Student: The site on uroporphyrin-III C-methyltransferase from Parvarchaeum mixes greasy side chains with charges of both signs, on loops and helices. How can a nanobody cover the grease without stranding a charge?

The target: MIEIARVYNHKHDDFSILVDRVWPRGLKKQDVMADLWARDIAPSNQLRKWFSHDETKWKEFRTRYIKELSSKENLSRLKEIKELEKKHVKITLLFGAKNEKYNQAVVLKSVLDKMK

The starting nanobody: QVQLQESGGGLVQAGGSLRLSCAASGRTDDIYLMGWFRQAPGKEREFVATIFFELRRAYYTDSVKGRFTISRDNAKNTVYLQMNSLKPDDTAVYYCAASRTNSLLPWRPSAYDYWGQGTQVTVSS

Co-folded model of the target and the binder:
């Protein structure tokens, strides 16, 4: 089972994976309760900067991010996360964005939930 | 690329301690994790410990939990393995390993792009 949560509000009780490419603003490394940082599965810097948290770009962002996730490298990373889900039964994807509805973790969860 | 140099190996009595060091040089700016593997004669190389450079999280194989501590100098690309309460079964060549690839399965040797030459640790009874 895969859940998502903001990294700023997360309590450490499930196996958790940070899915931001850039370190969350205002957090010290010792204050982050993530078990892993999946930096490279996050949207590319180009896609992240283009989106810039602009909700009007959500549909296009989702389409482009799903295309990025289709690469051979990202498919391998998705399989690694599925292995961790099986091992821990439940994992939480952590994100820094203030918008909890329109962010990369929402897209990533939807992709992972469709995987075997 | 990246070169890894281990140091601190040697002979020690059972119950003793050693501290291994691994210095990374070359293109070190994007190292994601560094860790230690070991290989005893007649056995396959096995995972010992790893540390993620950005998270300060460490993972250990079960047989060393509570006895070994992996750490990193904050300003350097150097990791340490403090080995306490050493047992004869800890006798092995210890290899430093590093990865620039963002692998999420650090107990696998395939997660690591760079390897050191190894340093011998011998624990006498």
């Amino acid at each position: 089972m895969i859940e998502i949560a903001r990294v700023y509000n997360h309590k450490h009780d499930d196996f958790s994976i940070l899915v931001d490419r850039v370190w969350p603003r205002g957090l010290k490394k010792q204050d982050v309760m993530a078990d892993l940082w999946a930096r490279d599965i996050a949207p590319s810097n180009q896609l992240r900067k283009w989106f810039s948290h602009d909700e009007t770009k959500w549909k296009e962002f989702r389409t482009r991010y799903i295309k990025e996730l289709s690469s051979k490298e990202n498919l391998s990373r998705l399989k690694e996360i599925k292995e961790l889900e099986k091992k821990h039964v439940k994992i939480t994807l952590l994100f820094g964005a203030k918008n909890e509805k329109y962010n990369q973790a929402v897209v990533l969860k939807s992709v992972l939930d469709k995987m075997k | 690329q990246v070169q890894l140099q281990e140091s601190g190996g040697g002979l020690v009595q059972a119950g003793g301690s050693l501290r291994l060091s691994c210095a990374a040089s070359g293109r070190t700016d994007d190292i994601y994790l560094m860790g230690w593997f070991r290989q005893a004669p007649g056995k396959e190389r096995e995972f010992v410990a790893t540390i993620f450079f950005e998270l300060r999280r460490a993972y250990y194989t079960d047989s060393v939990k509570g006895r070994f501590t992996i750490s990193r100098d904050n300003a350097k690309n150097t990791v340490y393995l403090q080995m306490n309460s050493l047992k004869p079964d800890d006798t092995a060549v210890y290899y430093c390993a590093a990865s620039r690839t963002n692998s999420l399965l650090p107990w696998r040797p395939s997660a690591y792009d760079y390897w050191g030459q190894g340093t011998q640790v011998t624990v006498s009874s």

Tutor: At the outset, its CDR2 lies around the target's Leu36 and Trp37, while CDR3 reaches the helix bearing Glu80, Glu83 and Leu84. Numbering is sequential along each chain, not an antibody scheme. All the structures and outcomes here are computed predictions about the interface, not measurements. Each mutant is compared with the parent, the best design so far.

Student: Take Y59Q/R108K. In CDR2, Tyr59 hydrogen-bonds to the target's Asp35 backbone and touches Leu36; in CDR3, Arg108 forms a salt bridge with Glu83.

Tutor: Predicted binding is essentially unchanged, so the parent stays. Gln59 only grazes the target's Phe15, Asp35 and Leu36, while Lys108 keeps the bridge. Either positive side chain seems to serve.

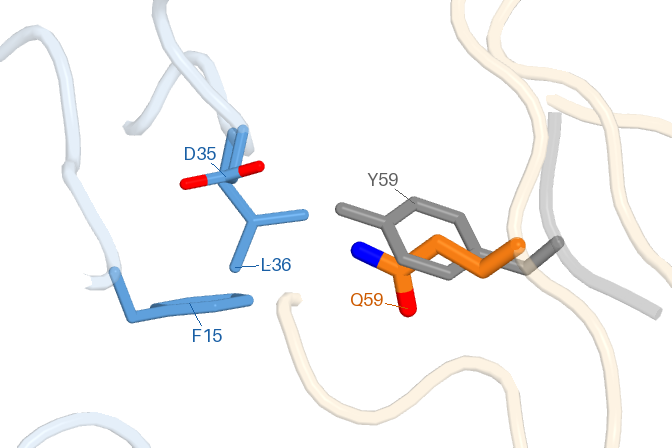
Y59Q beside the target's Phe15, Asp35 and Leu36, with the old side chain gray, the new one orange and target residues blue. Throughout, dashed lines are the polar contacts of just the one model drawn; the text goes by what most predictions agree on, which may be fewer bonds.

Student: What about Y32K/E54D/Y59P? CDR1's Tyr32 bonds to the target's Trp37 backbone, CDR2's Glu54 meets Lys29 and Trp37, and Tyr59 is as before.

Tutor: This mutant is predicted to diminish binding sharply, and no reliable pose emerges. Proline might distort the strand at 59, but the three effects can't be separated.

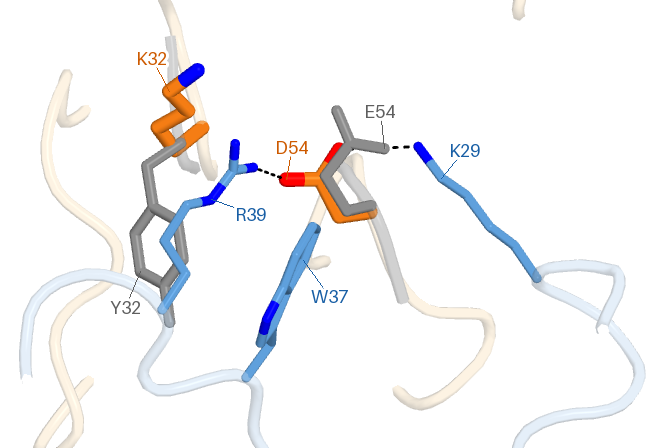
E54D and Y32K with the target's Lys29, Trp37 and Arg39.

Student: And Y32N/R108K, changing the binder's partners for the Trp37 backbone and Glu83?

Tutor: Predicted binding holds level, and the parent remains. Asn32 makes no lasting contact, Lys108 retains its bridge, and Glu54 switches from the target's Lys29 to Arg39. Tyr32's hydrogen bond appears dispensable.

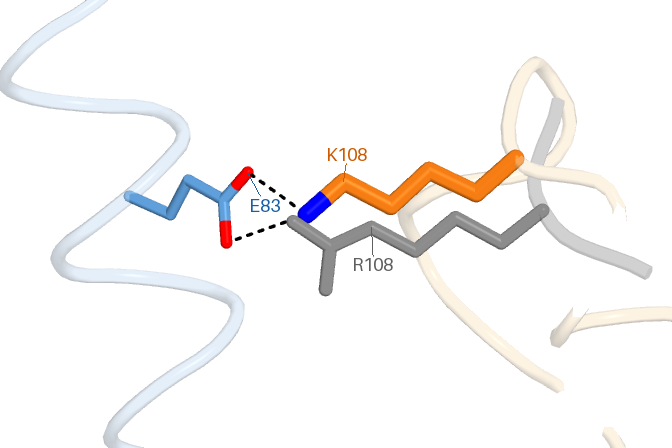
R108K with the target's Glu83.

Student: Consider E54D/Y59Q/P106F. Glu54 pairs with the target's Lys29, Tyr59 meets Asp35 and Leu36, and CDR3's Pro106 has no stable contact.

Tutor: The trio is predicted to boost binding and becomes the parent. Phe106 rests against the target's Phe15 and Leu36. Asp54 bridges to Arg39 and bonds to Lys29 through backbone, and Gln59 bonds to the Asp35 backbone. Covering more hydrophobic surface plausibly helps, though Phe106 can't take sole credit.

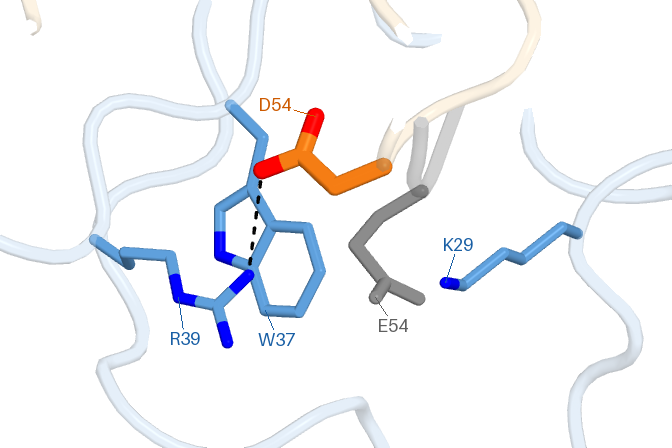
E54D with the target's Lys29, Trp37 and Arg39.

Student: How does R56N/R57N/F106D fare? In CDR2, Arg56 has no regular partner and Arg57 bonds to the target's Val32 backbone; Phe106 covers Phe15 and Leu36.

Tutor: Predicted binding falls steeply, with no trustworthy pose. A carboxylate is probably a poor cover for that greasy patch, although losing the arginines may contribute.

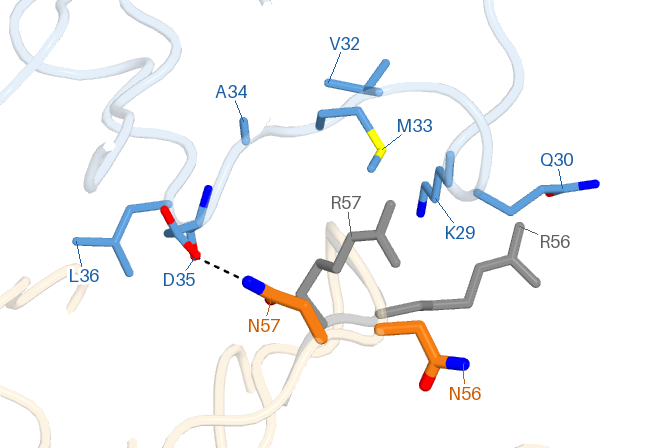
R57N and R56N near the target's Lys29, Val32, Ala34 and Asp35.

Student: Then R56D/W107Y? Arg56 is still unpartnered, and CDR3's Trp107 lies against the target's Leu84 and Lys87.

Tutor: Together they are predicted to boost binding, and both carry forward. Tyr107 keeps those contacts and adds a hydrogen bond to Glu83, so its ring and hydroxyl seem to suit this partly greasy, partly charged helix. Asp56 finds no steady partner, and Asp54 loses its bridge to the target's Arg39.

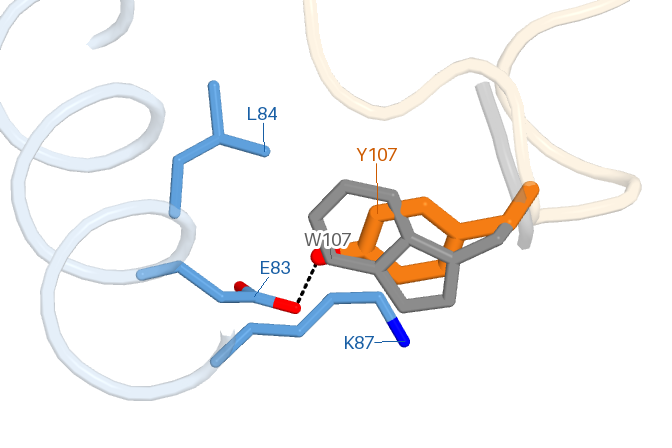
W107Y with the target's Glu83, Leu84 and Lys87.

Student: What of L55F/R57Y in CDR2? Leu55 nestles among the target's Trp23, Ala34, Leu36 and Trp37, and Arg57 bonds to the Val32 and Ala34 backbone.

Tutor: The pair is predicted to diminish binding greatly. Phe55 keeps both tryptophans and reaches Lys29, but leaves Ala34 and Leu36. Tyr57 touches Trp23, Lys29, Asp35 and Leu36 without the arginine's hydrogen bonds. Two rings may fit this hollow badly despite touching plenty.

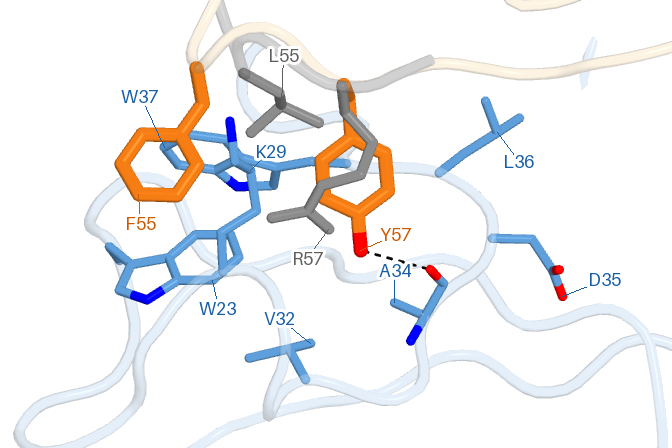
R57Y and L55F near the target's Trp23, Lys29, Leu36 and Trp37, with the old binder overlaid on the new pose.

Student: Now L33S/F52N. CDR1's Leu33 makes no consistent contact, and CDR2's Phe52 leans on the target's Leu36.

Tutor: We get a predicted boost in binding, and a new parent. Ser33 stays clear of the target, while Asn52 bonds to the Asp35 backbone as Gln59 gives up that role. Asp56 now forms a salt bridge with the target's Lys29, and Arg57 settles against Asp35. A smaller, polar residue at 52 may let CDR2 sit better, but Ser33 could act indirectly.

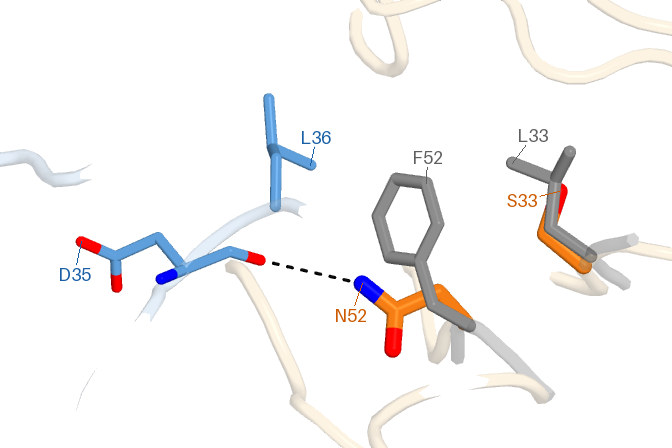
F52N and L33S with the target's Asp35 and Leu36.

Student: And D54Y/S103Y? Asp54 touches the target's Trp37, and CDR3's Ser103 hydrogen-bonds to Glu80.

Tutor: These are predicted to diminish binding. Tyr54 still touches Trp37, Tyr103 merely brushes Glu80, and Asn52 loses its backbone bond. The rings seem to cost two hydrogen bonds and offer little in return.

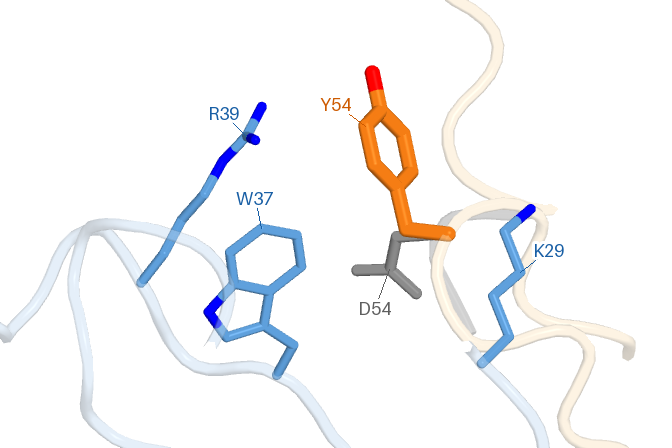
D54Y with the target's Lys29, Trp37 and Arg39.

Student: Take Y32L/L105W. Tyr32 now just skims the target's Trp37, while CDR3's Leu105 sits against Glu80, Glu83 and Leu84.

Tutor: Binding is predicted to diminish severely, and the pose is uncertain. Since the binder earlier tolerated losing Tyr32, I suspect tryptophan is too bulky against the helix.

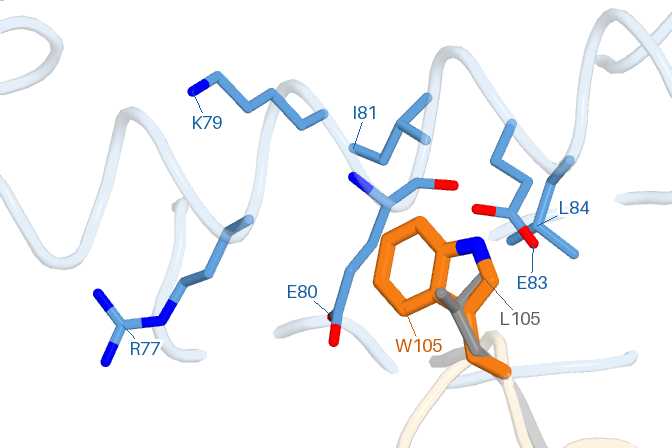
L105W near the target's Glu80, Glu83 and Leu84, with the mutant overlaid on the parent's pose.

Student: What about N52L/Y107R? Asn52 holds the target's Asp35 backbone, and Tyr107 meets Glu83, Leu84 and Lys87.

Tutor: A large loss of binding is predicted. Leu52 trades its hydrogen bond for contact with Leu36. Arg107 bridges to Glu80 but comes near the positive Lys87, and the Ser103 and Asp56 links to the target break. The new bridge probably can't repay the repulsion and lost bonds.

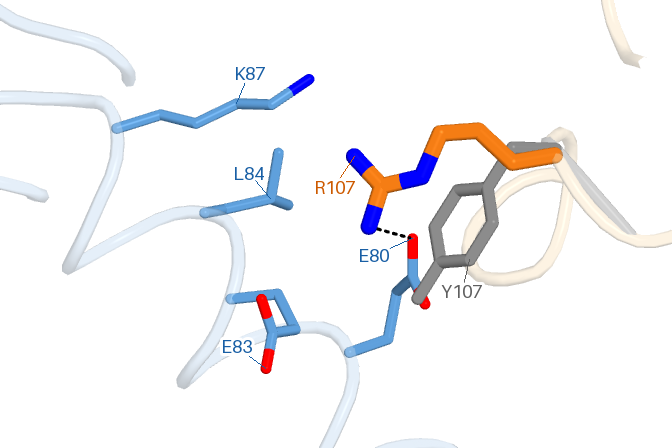
Y107R with the target's Glu80, Glu83, Leu84 and Lys87, with the old binder overlaid on the new pose.

Student: How about L104F/L105Q in CDR3? Leu104 lies among the target's Leu36, Ala38, Glu80, Ile81 and Leu84, with a backbone bond to Glu80. Leu105 adjoins it on the helix.

Tutor: This is predicted to diminish binding heavily. Phe104 reaches Ile17 and Arg77 but loses Leu84 and the backbone bond, and Gln105 touches only Glu80. Ser103 and Tyr107 also lose their hydrogen bonds. The two leucines apparently seat the loop where those bonds can form.

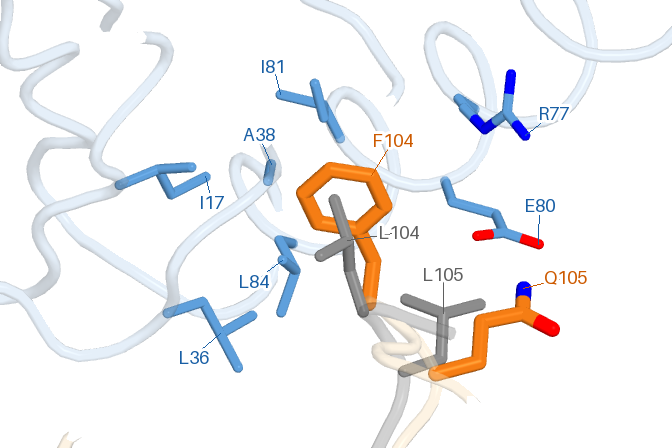
L104F and L105Q near the target's Leu36, Glu80, Ile81 and Leu84.

Student: And F106D/Y107D? Those rings cover the target's Phe15 and Leu36, and Glu83, Leu84 and Lys87, respectively.

Tutor: Predicted binding drops a long way. Asp106 has no persistent contact, and Asp107 keeps only Lys87, through a salt bridge. CDR2's contacts also rearrange. Pairing a charge seems poor compensation for uncovering hydrophobic surface.

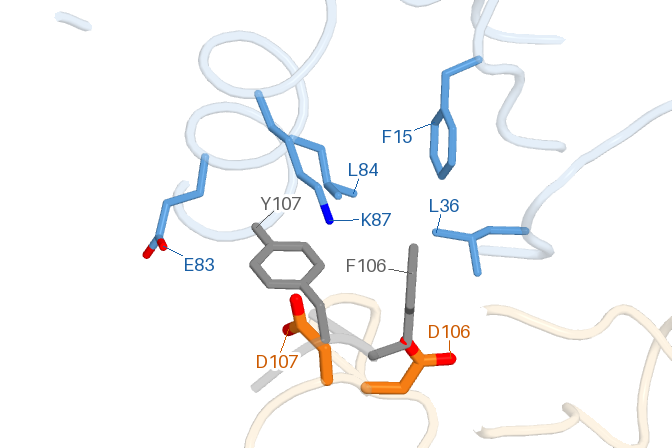
Y107D and F106D with the target's Phe15, Leu36, Glu83, Leu84 and Lys87.

Student: Consider N52L/F106Y/Y107R. The parent's residues there hold the target's Asp35 backbone, the Phe15 patch and the helix around Leu84.

Tutor: It too is predicted to diminish binding sharply. Leu52 and Arg107 behave as before, while Tyr106 touches Leu36 but not Phe15. The mutant was already poor without F106Y, so we learn only that the hydroxyl offers no rescue.

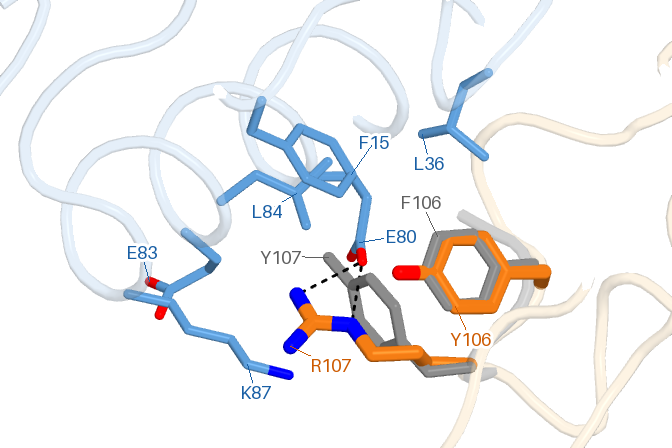
Y107R and F106Y near the target's Phe15, Leu36, Glu80 and Lys87, with the old binder overlaid on the new pose.

Student: What happens with F53L/D54E in CDR2? Phe53 hardly reaches the target's Lys29, and Asp54 rests on Trp37.

Tutor: The substitutions are predicted to diminish binding. Leu53 remains marginal. Glu54 keeps Trp37, bridges to Arg39 and bonds to Lys29 through backbone, but Asn52 and Asp56 lose their links to Asp35 and Lys29. That trade may be unfavorable, though the contacts alone don't settle why.

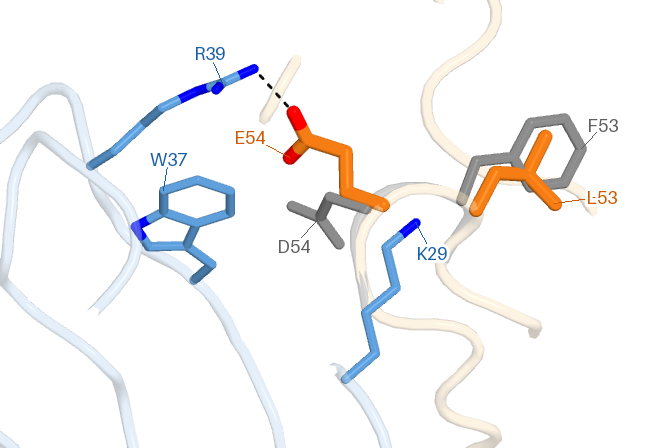
D54E with the target's Lys29, Trp37 and Arg39.

Student: And S103N/Y107R? Ser103 bonds to the target's Glu80, and Tyr107 bonds to Glu83 while covering Leu84 and Lys87.

Tutor: Binding is predicted to diminish here as well. Asn103 scarcely meets Glu80, and Arg107 lies against Lys87 with no salt bridge. Losing both hydrogen bonds and bringing like charges together would explain it.

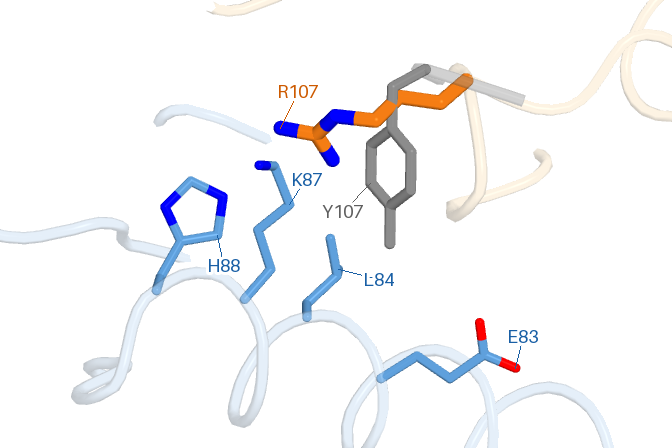
Y107R with the target's Glu83, Leu84, Lys87 and His88.

Student: Then Y32W/D56E/L105E? Tyr32 grazes the target's Trp37, Asp56 pairs with Lys29, and Leu105 contacts Glu80, Glu83 and Leu84.

Tutor: The prediction is much weaker binding, without a dependable pose. Glu105 would put a negative charge beside two target glutamates, a likely problem, though the other substitutions may share the blame.

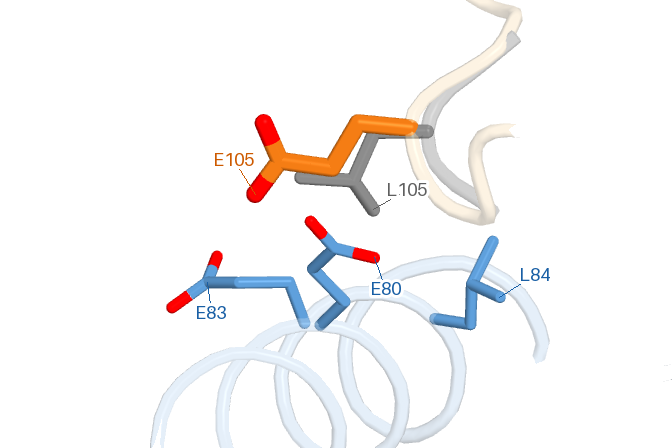
L105E with the target's Glu80, Glu83 and Leu84.

Student: Which design comes out best overall?

Tutor: The one carrying L33S/F52N/E54D/R56D/Y59Q/P106F/W107Y. It is predicted to bind far better than the start, with a confidently modelled interface.

Its sequence: QVQLQESGGGLVQAGGSLRLSCAASGRTDDIYSMGWFRQAPGKEREFVATINFDLDRAQYTDSVKGRFTISRDNAKNTVYLQMNSLKPDDTAVYYCAASRTNSLLFYRPSAYDYWGQGTQVTVSS

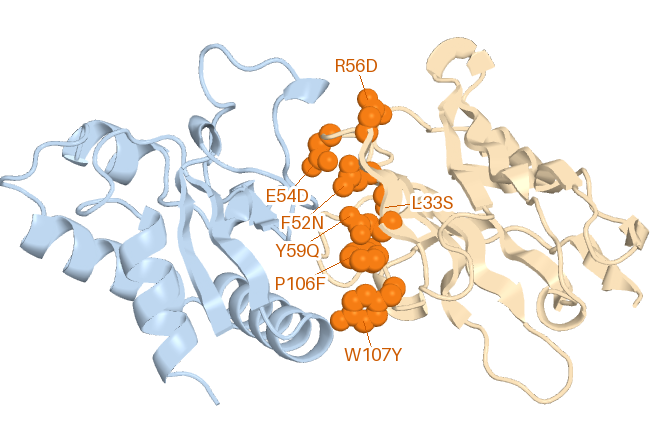
The whole final complex, with the target pale blue, the binder pale orange and the side chains that differ from the start as orange spheres.

Student: So what does this target want from a binder?

Tutor: The predictions favor a well-fitted hydrophobic center. In CDR3, Leu104 and Leu105 sit around the target's Ile81 and Leu84, Phe106 covers Phe15 and Leu36, and Tyr107 covers Leu84 while bonding to Glu83. In CDR2, Leu55 fits beside the target's Trp23 and Trp37.

Around that center they favor compact polar side chains: the binder's Asn52 and Gln59 for Asp35, Asp56 for Lys29 and Ser103 for Glu80, with Asp54 beside Trp37. Arg57 rests against the target's Asp35, and a positive residue at 108 pairs with Glu83.

They disfavor charges at binder positions 105 through 107, bulkier replacements for the three leucines, and new salt bridges that come at the expense of existing packing and hydrogen bonds. Since the substitutions came in groups, these preferences are firmer as a pattern than for any single position.